Scientist: What is the target, and what are we starting from?

Colleague: The target is a CENP-V/GFA domain-containing protein from Pseudomonadota, and the sequence here may be only one domain of it. The binder is an antibody Fv, one heavy and one light variable domain, with each chain numbered straight through from its first residue.

Target sequence: MSDIYQGSCLCTAVRYELQTAPKAVSHCHCSQCRKGHGALFATYGSVPRGALRILEGADYLTEYPSSESVLRAFCARCGSSLFWSRSQGEFADWISVALATLDTPFTPQKHKHIHLDSAVHGYPHT

Starting design: VH: EVQLQQSGAELVKPGASVKLSCTSSGFRSQTFYTQWVKQRPEEGLEWIGRIYSGGTDPKYDPKFQGKATITVDTSSNTAYLQLNSLTSEDTALYYCTRGRWILPYVLHYWGQGTLVTVSA VL: DIQMTQSPASLSASVGETVTITCRASGNIDYSLSWFQQKQGKSPQLLVYSIDFLVDGVPSRFSGSGSGTQYSLKINSLQPEDFGTYYCQHSSNNPTTFGGGTKLEIK

The predicted pose of the binder on its target:
């Protein structure tokens, strides 16, 4: 049984692979996610860090420390936001993947909206 | 181009303490763990512990609790390993290591090692 | 703590042979297994991480495999530069340990 999921940035210079299905899927409406993606919210799923491998374009992957313990990674060539992670602490063994960048079809069993108090007004989100 | 430069060899007496340094350069990311590994002559590798680059979140192998203290000076990109109450069992080569930001616990980069010799 | 049991402790082989080194974890380590090579007098070097992902520049004759608690490093068609000592390690946020090492010697 294979749970391999492949994804890429817009320009395809960065290509990645997940060795297991993403878990803990959430639609984050916080201001950092909205600004980081230029979108009403960002959808992430998480895998153990060891399950993520960068197949191509590691040199284009650029990190941005958006807070003391949060790193956001994007493609320096095209700007696609790809990953979210904590640099230390309880969840540092996990990495979150922007699910919109997956090329392999994936339908989560469970997902939720978070930080709705920061959501943009006037748009449905259910 | 990236380097982990370790301090020079130490010759010390039993019962003393020693403080080893590891300075990183050429790395683009400041988000990493520095980890320390011990290797006695003709023996295997032993993980000592690690610390986050910001100077927090120290973790140690239980065998080194009380023996080793790991600290960081963030202004100089330098991590330190202090070894206390030295005995002949502490004679070894001590490596510092670090990972890449996306896989911070993988020991991707290694320093050249610092030899500590404990002799009466 | 998870313990890593590595075998064999030493191995003699000729250039051109294929060898396999194994590592058993005392508990499930998911994807967090690395392999290192150490040549005499040098620092260890990472060969493989995340079970089977080769570091850039490592020859394709090296391959990692395994799951759960059982892992292997296979070296096809040994070259003179492949002799040395090999270590496995789990690498995670939890305290980590190395295997005992496998000294690979020329026959």
């Amino acid at each position: 049984m294979s749970d391999i999921y492949q994804g890429s940035c817009l320009c395809t210079a960065v290509r990645y692979e997940l060795q297991t299905a993403p878990k803990a899927v959430s639609h984050c409406h916080c201001s950092q996610c909205r600004k980081g993606h230029g979108a009403l919210f960002a959808t992430y799923g998480s895998v153990p860090r060891g399950a993520l491998r960068i197949l191509e374009g590691a040199d284009y992957l650029t990190e941005y420390p958006s807070s003391e313990s949060v790193l956001r990674a994007f493609c320096a060539r095209c700007g696609s936001s790809l990953f979210w992670s904590r640099s230390q602490g309880e969840f540092a063994d996990w990495i979150s993947v922007a699910l919109a960048t997956l090329d392999t079809p994936f339908t989560p069993q469970k997902h939720k909206h978070i930080h709705l108090d920061s959501a943009v007004h006037g748009y449905p989100h259910t | 181009e990236v380097q982990l430069q370790q301090s020079g060899a130490e010759l010390v007496k039993p019962g003393a303490s020693v403080k080893l340094s590891c300075t990183s350069s050429g790395f683009r990311s400041q988000t990493f763990y520095t980890q320390w590994v011990k290797q006695r002559p003709e023996e295997g590798l032993e993980w000592i512990g690690r610390i986050y680059s910001g100077g927090t979140d120290p973790k140690y192998d239980p065998k080194f609790q009380g023996k080793a203290t790991i600290t960081v000076d963030t202004s100089s990109n330098t991590a330190y390993l202090q070894l206390n109450s030295l005995t002949s069992e502490d004679t070894a080569l001590y490596y510092c290591t670090r990972g890449r930001w996306i896989l911070p616990y993988v020991l991707h980069y290694w320093g050249q090692g610092t030899l500590v010799t404990v002799s009466a | 703590d998870i313990q890593m049991t590595q075998s064999p402790a030493s191995l003699s082989a000729s250039v051109g042979e294929t060898v396999t080194i194994t590592c058993r974890a005392s508990g499930n380590i998911d994807y967090s297994l690395s392999w290192f090579q150490q040549k005499q007098g040098k620092s260890p070097q990472l060969l493989v991480y995340s079970i089977d992902f080769l570091v850039d520049g490592v020859p394709s004759r090296f391959s990692g495999s395994g799951s759960g608690t059982q892992y292997s490093l296979k070296i096809n068609s040994l070259q003179p530069e492949d002799f040395g000592t090999y270590y496995c390690q789990h690498s995670s946020n939890n305290p980590t340990t190395f295997g005992g090492g496998t000294k690979l010697e020329i026959k």

Scientist: What does the site look like?

Colleague: It is mixed. The target offers two basic residues, Arg49 and Arg53, and three acidic ones, Glu63, Glu90 and Asp93. Between them lie greasy residues such as Leu52, Ile54, Leu61 and Leu71, and a polar loop runs through Ser87, Gln88 and Gly89. The heavy chain covers much of this, while the light chain sits around Gly50, Arg53 and Asp93. Structures and verdicts alike are computed: they come from a structure prediction model, not from an assay.

Scientist: Start with heavy Leu103→Pro, in CDR-H3. The leucine packs against the target's Arg49. What does the substitution do?

Colleague: It is predicted to be harmful, so the starting design remains the best design so far. Proline makes only slight contact with the target's Arg49 and Leu52. Heavy Ile102 loses its backbone hydrogen bond to Arg49, and light Asn93 loses its own to Asp93. Proline's rigid ring probably suits this stretch of the loop poorly.

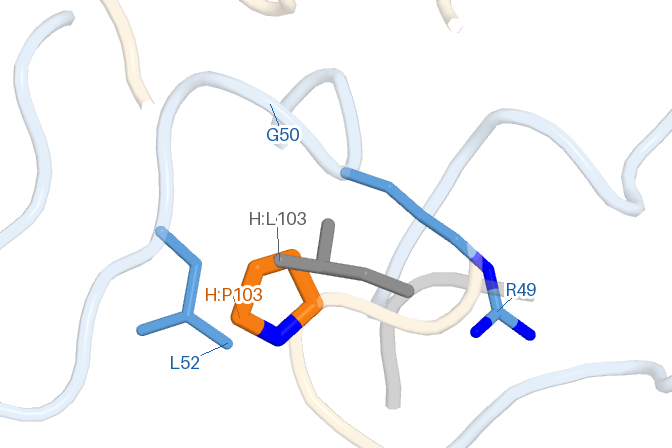
Heavy Leu103→Pro near the target's Arg49, Gly50 and Leu52, with the old side chain in gray, the new one in orange and the target's residues in blue. Throughout, dashed lines are the polar contacts of just the one model drawn; the text goes by what most predictions agree on, which may be fewer bonds.

Scientist: Next is heavy Tyr52→His, in CDR-H2. The tyrosine packs on the target's Ser87. How does histidine fare?

Colleague: This one is predicted to be neutral, and the best design so far is unchanged. Histidine hydrogen-bonds to Ser87 and packs on Gln88. Both side chains are rings with a polar group, which may be why this polar patch accepts either.

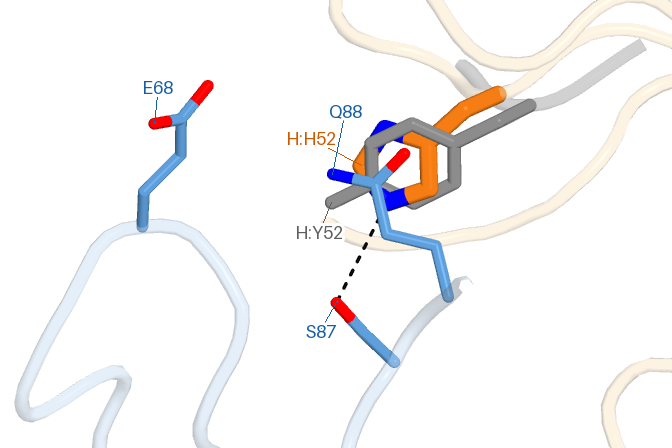
Heavy Tyr52→His near the target's Glu68, Ser87 and Gln88.

Scientist: Heavy Ser29→Pro is in CDR-H1. There the serine side chain hydrogen-bonds to the target's Glu63. What happens?

Colleague: The substitution is predicted to be deleterious and is not kept. Proline only grazes Glu63. Its side chain has no group that can hydrogen-bond, so the likely cost is the lost partner for that acid.

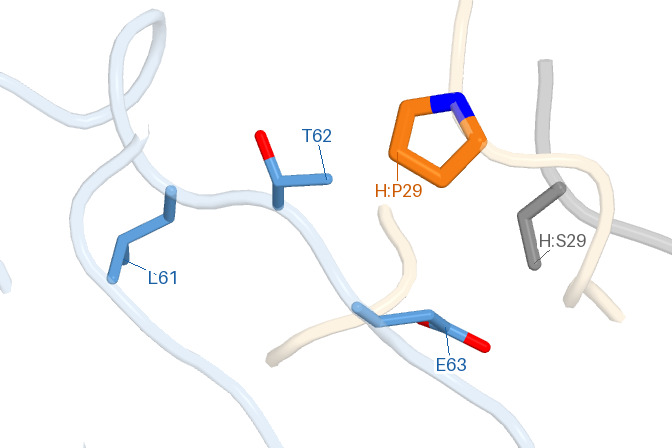
Heavy Ser29→Pro near the target's Leu61, Thr62 and Glu63.

Scientist: Two positions along the same loop, heavy Thr31→Leu swaps a small polar residue for a larger greasy one. The threonine packs on the target's Leu71. Does the exchange matter?

Colleague: Hardly: it is predicted to be harmless, with no gain to carry forward. Leucine still packs on Leu71 and adds Pro65. Nearby, contact with the target's Phe83 passes from heavy Ile102 to heavy Trp101. Greasy bulk appears to be tolerated here, though the contacts don't explain why the extra packing brings no benefit.

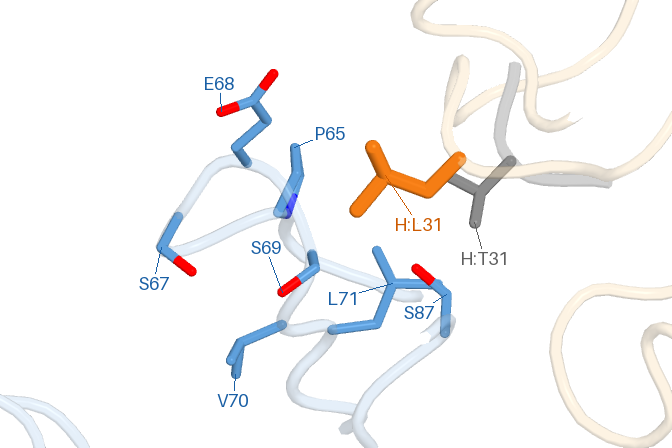
Heavy Thr31→Leu near the target's Pro65, Ser67, Glu68, Ser69, Val70, Leu71 and Ser87.

Scientist: Heavy Tyr105→Ala, in CDR-H3, removes a whole aromatic ring. The tyrosine packs on the target's Ala92. Is the ring needed?

Colleague: Apparently not in this setting, since the substitution is predicted to be neutral. The best design so far keeps its tyrosine. Alanine makes no steady contact with the target, while heavy Arg28 gains a hydrogen bond to the backbone of Ala58. The ring's packing on a residue as small as Ala92 may simply contribute little.

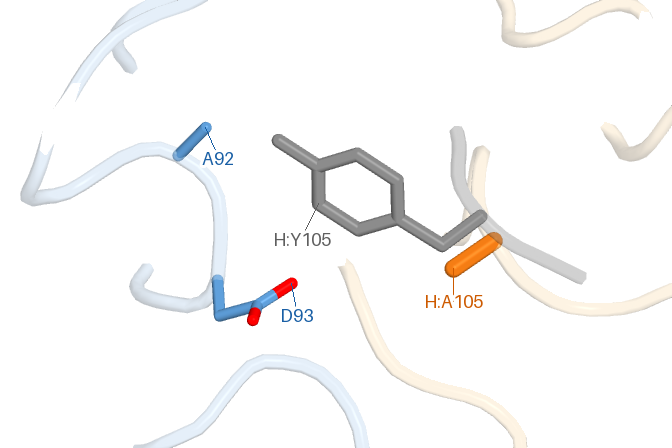
Heavy Tyr105→Ala near the target's Ala92 and Asp93.

Scientist: On the light chain, take Ser50→Asn in CDR-L2. The serine packs on the target's Gly50 and its side chain hydrogen-bonds to that residue's backbone. The serine's own backbone also bonds to Arg53. What does asparagine change?

Colleague: It is predicted to be harmful, and serine stays. Asparagine keeps both contacts with Gly50, but the backbone hydrogen bond to Arg53 is gone. The larger side chain may push the light chain slightly out of place.

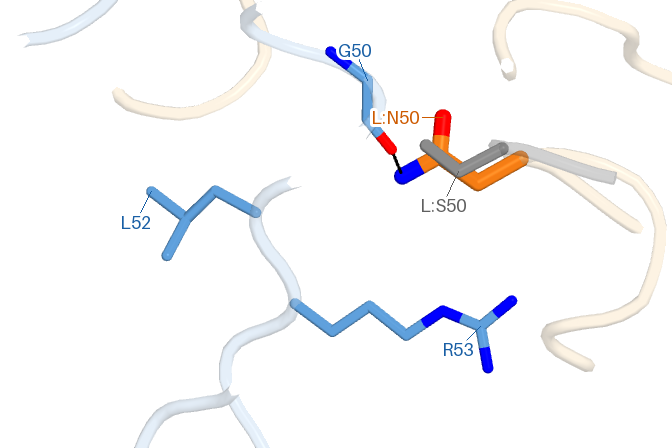
Light Ser50→Asn near the target's Gly50, Leu52 and Arg53.

Scientist: Back to heavy position 52, this time Tyr52→Trp. The starting contact is again the packing on the target's Ser87. Does a larger ring make a difference?

Colleague: No clear one: the prediction is neutral, and tyrosine remains in the best design so far. Tryptophan packs on Ser87 and reaches Leu71 as well. Together with the histidine result, this suggests that the position accepts aromatic rings of different sizes.

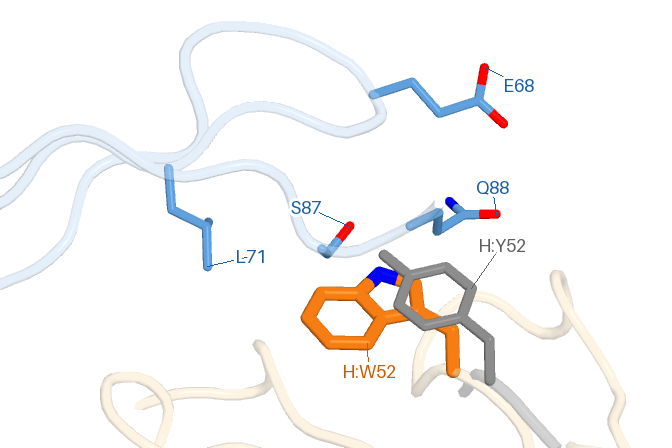
Heavy Tyr52→Trp near the target's Glu68, Leu71, Ser87 and Gln88.

Scientist: Heavy Tyr33→Asp, in CDR-H1, replaces a ring with a small acid. The tyrosine makes only marginal contact with the target's Ser87 and Gln88. Does it matter?

Colleague: It does, as the substitution is predicted to be deleterious and is dropped. Aspartate has no steady contact with the target. Heavy Trp101 and Ile102 both lose their backbone hydrogen bonds to Arg49, and new packing by heavy Ser29, Leu103 and Tyr105 doesn't make up for it. Losing the ring's bulk, adding a charge, or both could be responsible.

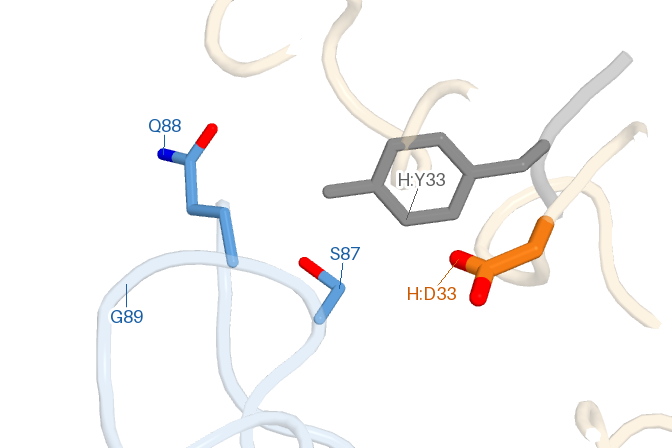
Heavy Tyr33→Asp near the target's Ser87, Gln88 and Gly89.

Scientist: Light position 50 comes up again, now as Ser50→His. The serine has the same contacts as before, with the target's Gly50 and Arg53. What about histidine?

Colleague: It is predicted to be strongly harmful, so serine stays. The model doesn't settle on a reliable placement for this design, which leaves no new contacts to interpret. Since asparagine also does worse, a plausible reading is that there is little room for a side chain bigger than serine.

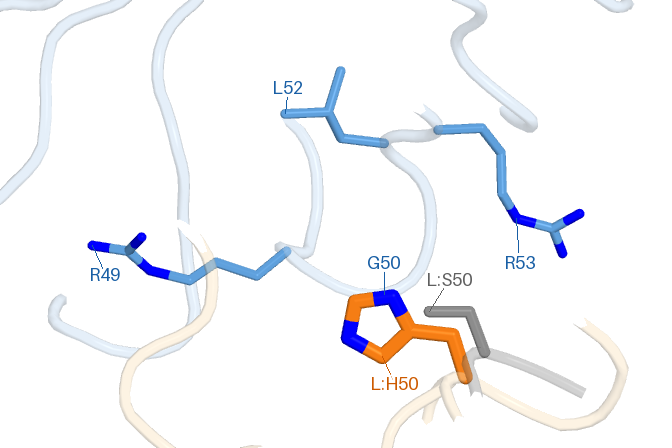
Light Ser50→His near the target's Arg49, Gly50, Leu52 and Arg53.

Scientist: Light Asn93→Ser is in CDR-L3. The asparagine's backbone hydrogen-bonds to the target's Asp93, with no steady contact from its side chain. What does serine do?

Colleague: It is predicted to be beneficial, and it becomes part of the best design so far. Serine keeps the backbone bond, adds a side-chain hydrogen bond to Asp93 and packs on Glu90. Heavy Tyr33 now packs on Gln88 and hydrogen-bonds to the backbone of Gly89, although heavy Ile102 gives up Phe83 and Ile95. The likely gain is a small hydroxyl that can hydrogen-bond to the acid.

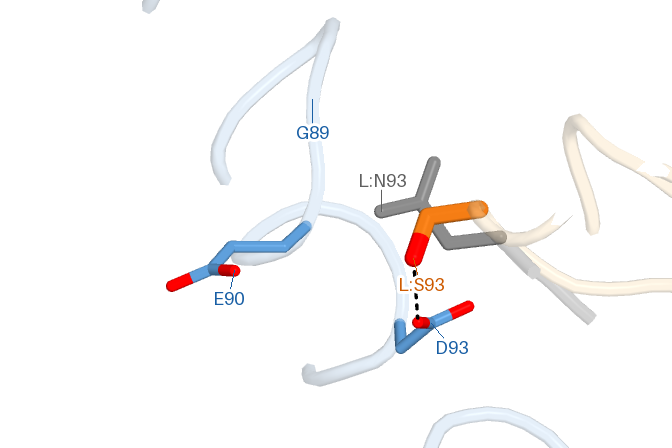
Light Asn93→Ser near the target's Gly89, Glu90 and Asp93.

Scientist: With light Ser93 in place, consider heavy Arg28→Gly in CDR-H1. The arginine side chain now hydrogen-bonds to the backbone of the target's Asp59. Can it go?

Colleague: The prediction says no, by a wide margin: the substitution is strongly deleterious, and arginine stays. Glycine makes no steady contact. Heavy Ser29 loses its bond to Glu63, and heavy Tyr33 swaps its contacts with Gln88 and Gly89 for a hydrogen bond to the backbone of Ser87. Glycine has no side chain to replace arginine's long, polar reach, which probably accounts for at least part of the loss.

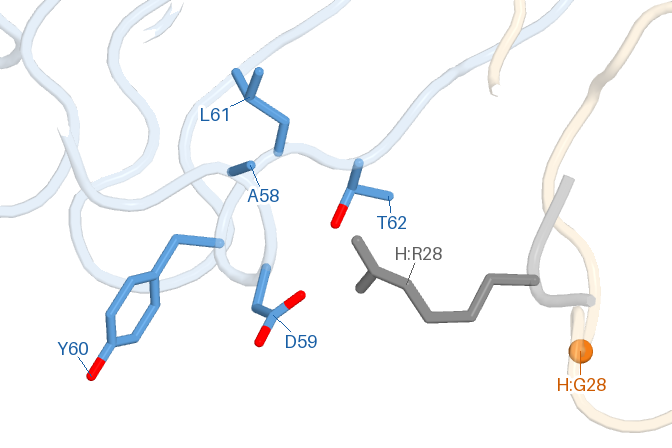
Heavy Arg28→Gly near the target's Ala58, Asp59, Tyr60, Leu61 and Thr62.

Scientist: Light Phe53→Arg, in CDR-L2, puts a positive charge where a phenylalanine packs on the target's Arg53. How does that go?

Colleague: Badly: it is predicted to be strongly harmful and isn't carried forward. The model finds no placement it trusts, so the new contacts can't be read. Repulsion between two positive charges is a reasonable suspicion.

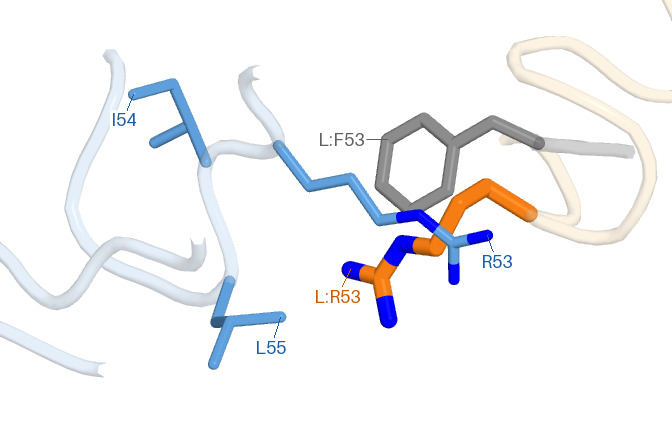
Light Phe53→Arg near the target's Arg53, Ile54 and Leu55.

Scientist: Now light Ser93→Leu, at the position that has become serine. That serine packs on the target's Glu90 and hydrogen-bonds to Asp93 through both its side chain and its backbone. What does leucine do there?

Colleague: It is predicted to be deleterious, so serine is retained. Leucine is left with a faint contact to Asp93, and both hydrogen bonds are lost. Heavy Thr31 picks up a hydrogen bond to Glu63, but heavy Tyr52 loses its own to Ser87. A greasy side chain can't hydrogen-bond to an acid, which fits the result.

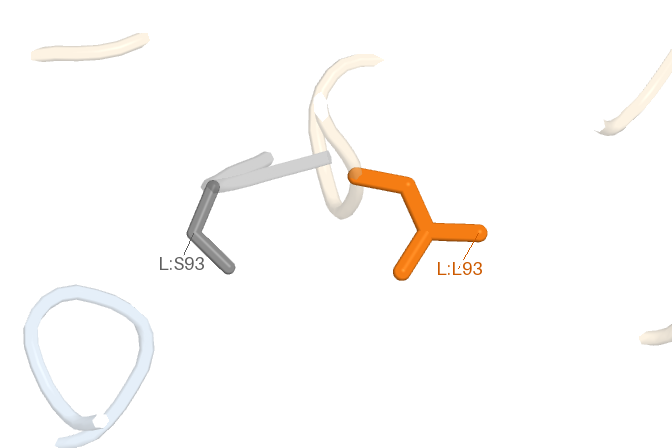
Light Ser93→Leu, with the old binder laid onto the new pose and no target residue close enough to be drawn.

Scientist: Heavy position 29 returns as Ser29→Asp. The serine still hydrogen-bonds to the target's Glu63. What does an acid do in its place?

Colleague: This is predicted to be harmful, and the best design so far keeps serine. Aspartate places a second negative charge close to Glu63. The backbones of heavy Gln30 and Thr31 gain hydrogen bonds to Glu63, yet heavy Tyr33 loses its contacts with Gln88 and Gly89. Repulsion between the two acids is the simplest explanation.

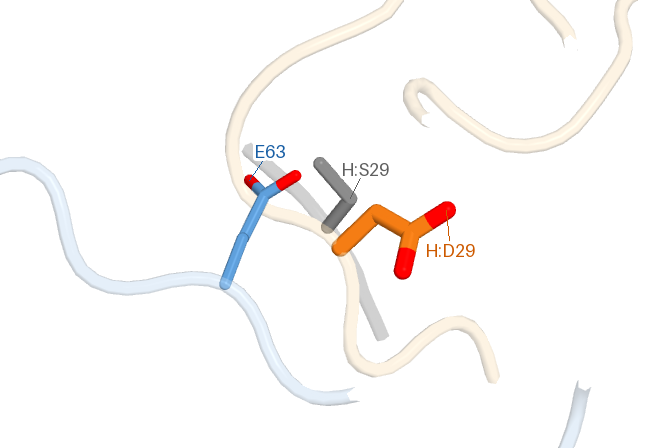
Heavy Ser29→Asp near the target's Glu63.

Scientist: And light Phe53→Gln? The phenylalanine packs on the target's Arg53, and glutamine is polar but uncharged.

Colleague: It is predicted to be helpful, and glutamine joins light Ser93 in the best design so far. It still packs on Arg53, while heavy Ile102 loses its packing on Leu52. The listed contacts don't account for the gain. An uncharged polar side chain may simply be more at ease beside an arginine.

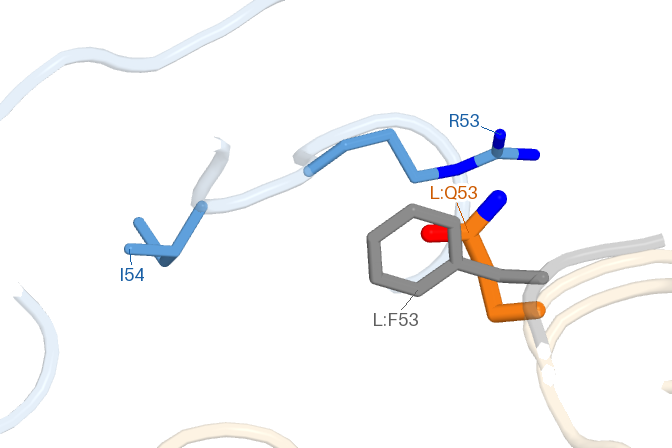
Light Phe53→Gln near the target's Arg53 and Ile54.

Scientist: Which design is the overall best, then?

Colleague: The one carrying both light-chain substitutions, Asn93→Ser and Phe53→Gln. It is predicted to be far better than the starting design, though whether it really binds is unknown.

Final design: VH: EVQLQQSGAELVKPGASVKLSCTSSGFRSQTFYTQWVKQRPEEGLEWIGRIYSGGTDPKYDPKFQGKATITVDTSSNTAYLQLNSLTSEDTALYYCTRGRWILPYVLHYWGQGTLVTVSA VL: DIQMTQSPASLSASVGETVTITCRASGNIDYSLSWFQQKQGKSPQLLVYSIDQLVDGVPSRFSGSGSGTQYSLKINSLQPEDFGTYYCQHSSSNPTTFGGGTKLEIK

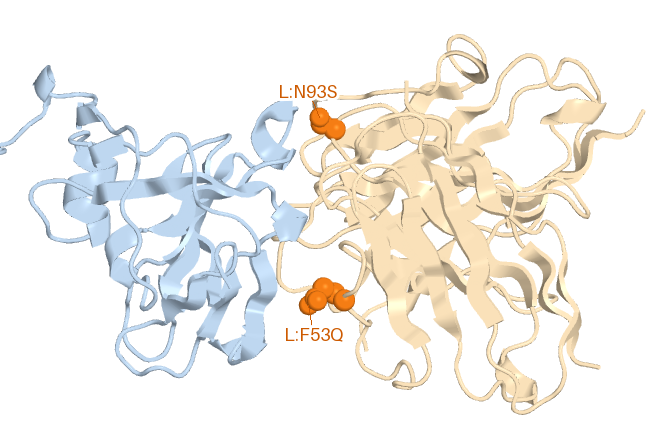
The whole final complex, with the target in pale blue, the binder in pale orange and the side chains that differ from the start as orange spheres.

Scientist: What does this target want from a binder?

Colleague: On the heavy chain, the predictions favor a long, polar arginine at position 28 and a small hydrogen-bonding serine at 29, facing the target's Glu63. Proline and aspartate both do worse at 29. Tyrosine is favored over aspartate at 33, and leucine over proline at 103. Position 52 accepts tyrosine, histidine or tryptophan, so an aromatic ring seems to be enough. Positions 31 and 105 look forgiving, at least for the single substitution tried at each.

On the light chain, the predictions favor serine at 50, where both larger side chains do worse. They favor serine at 93 as well, beside the target's Asp93, over asparagine and leucine. At 53, next to the target's Arg53, glutamine is preferred to phenylalanine, and arginine is to be avoided.

Scientist: And the contacts no substitution tests?

Colleague: Several look central in the final model. Heavy Trp101 packs on Leu61, Glu63, Leu71 and Ala73, and the backbones of heavy Trp101 and Ile102 bond to Arg49. Light Asp52 forms a salt bridge with Arg53, and light Tyr31 packs around Gly50. Keeping them is sensible, but their importance is inferred from the modelled contacts alone. The broader pattern is to meet the target's acids with small hydrogen-bonding groups, and to avoid placing like charges together, bulk at light position 50, or proline at heavy positions 29 and 103.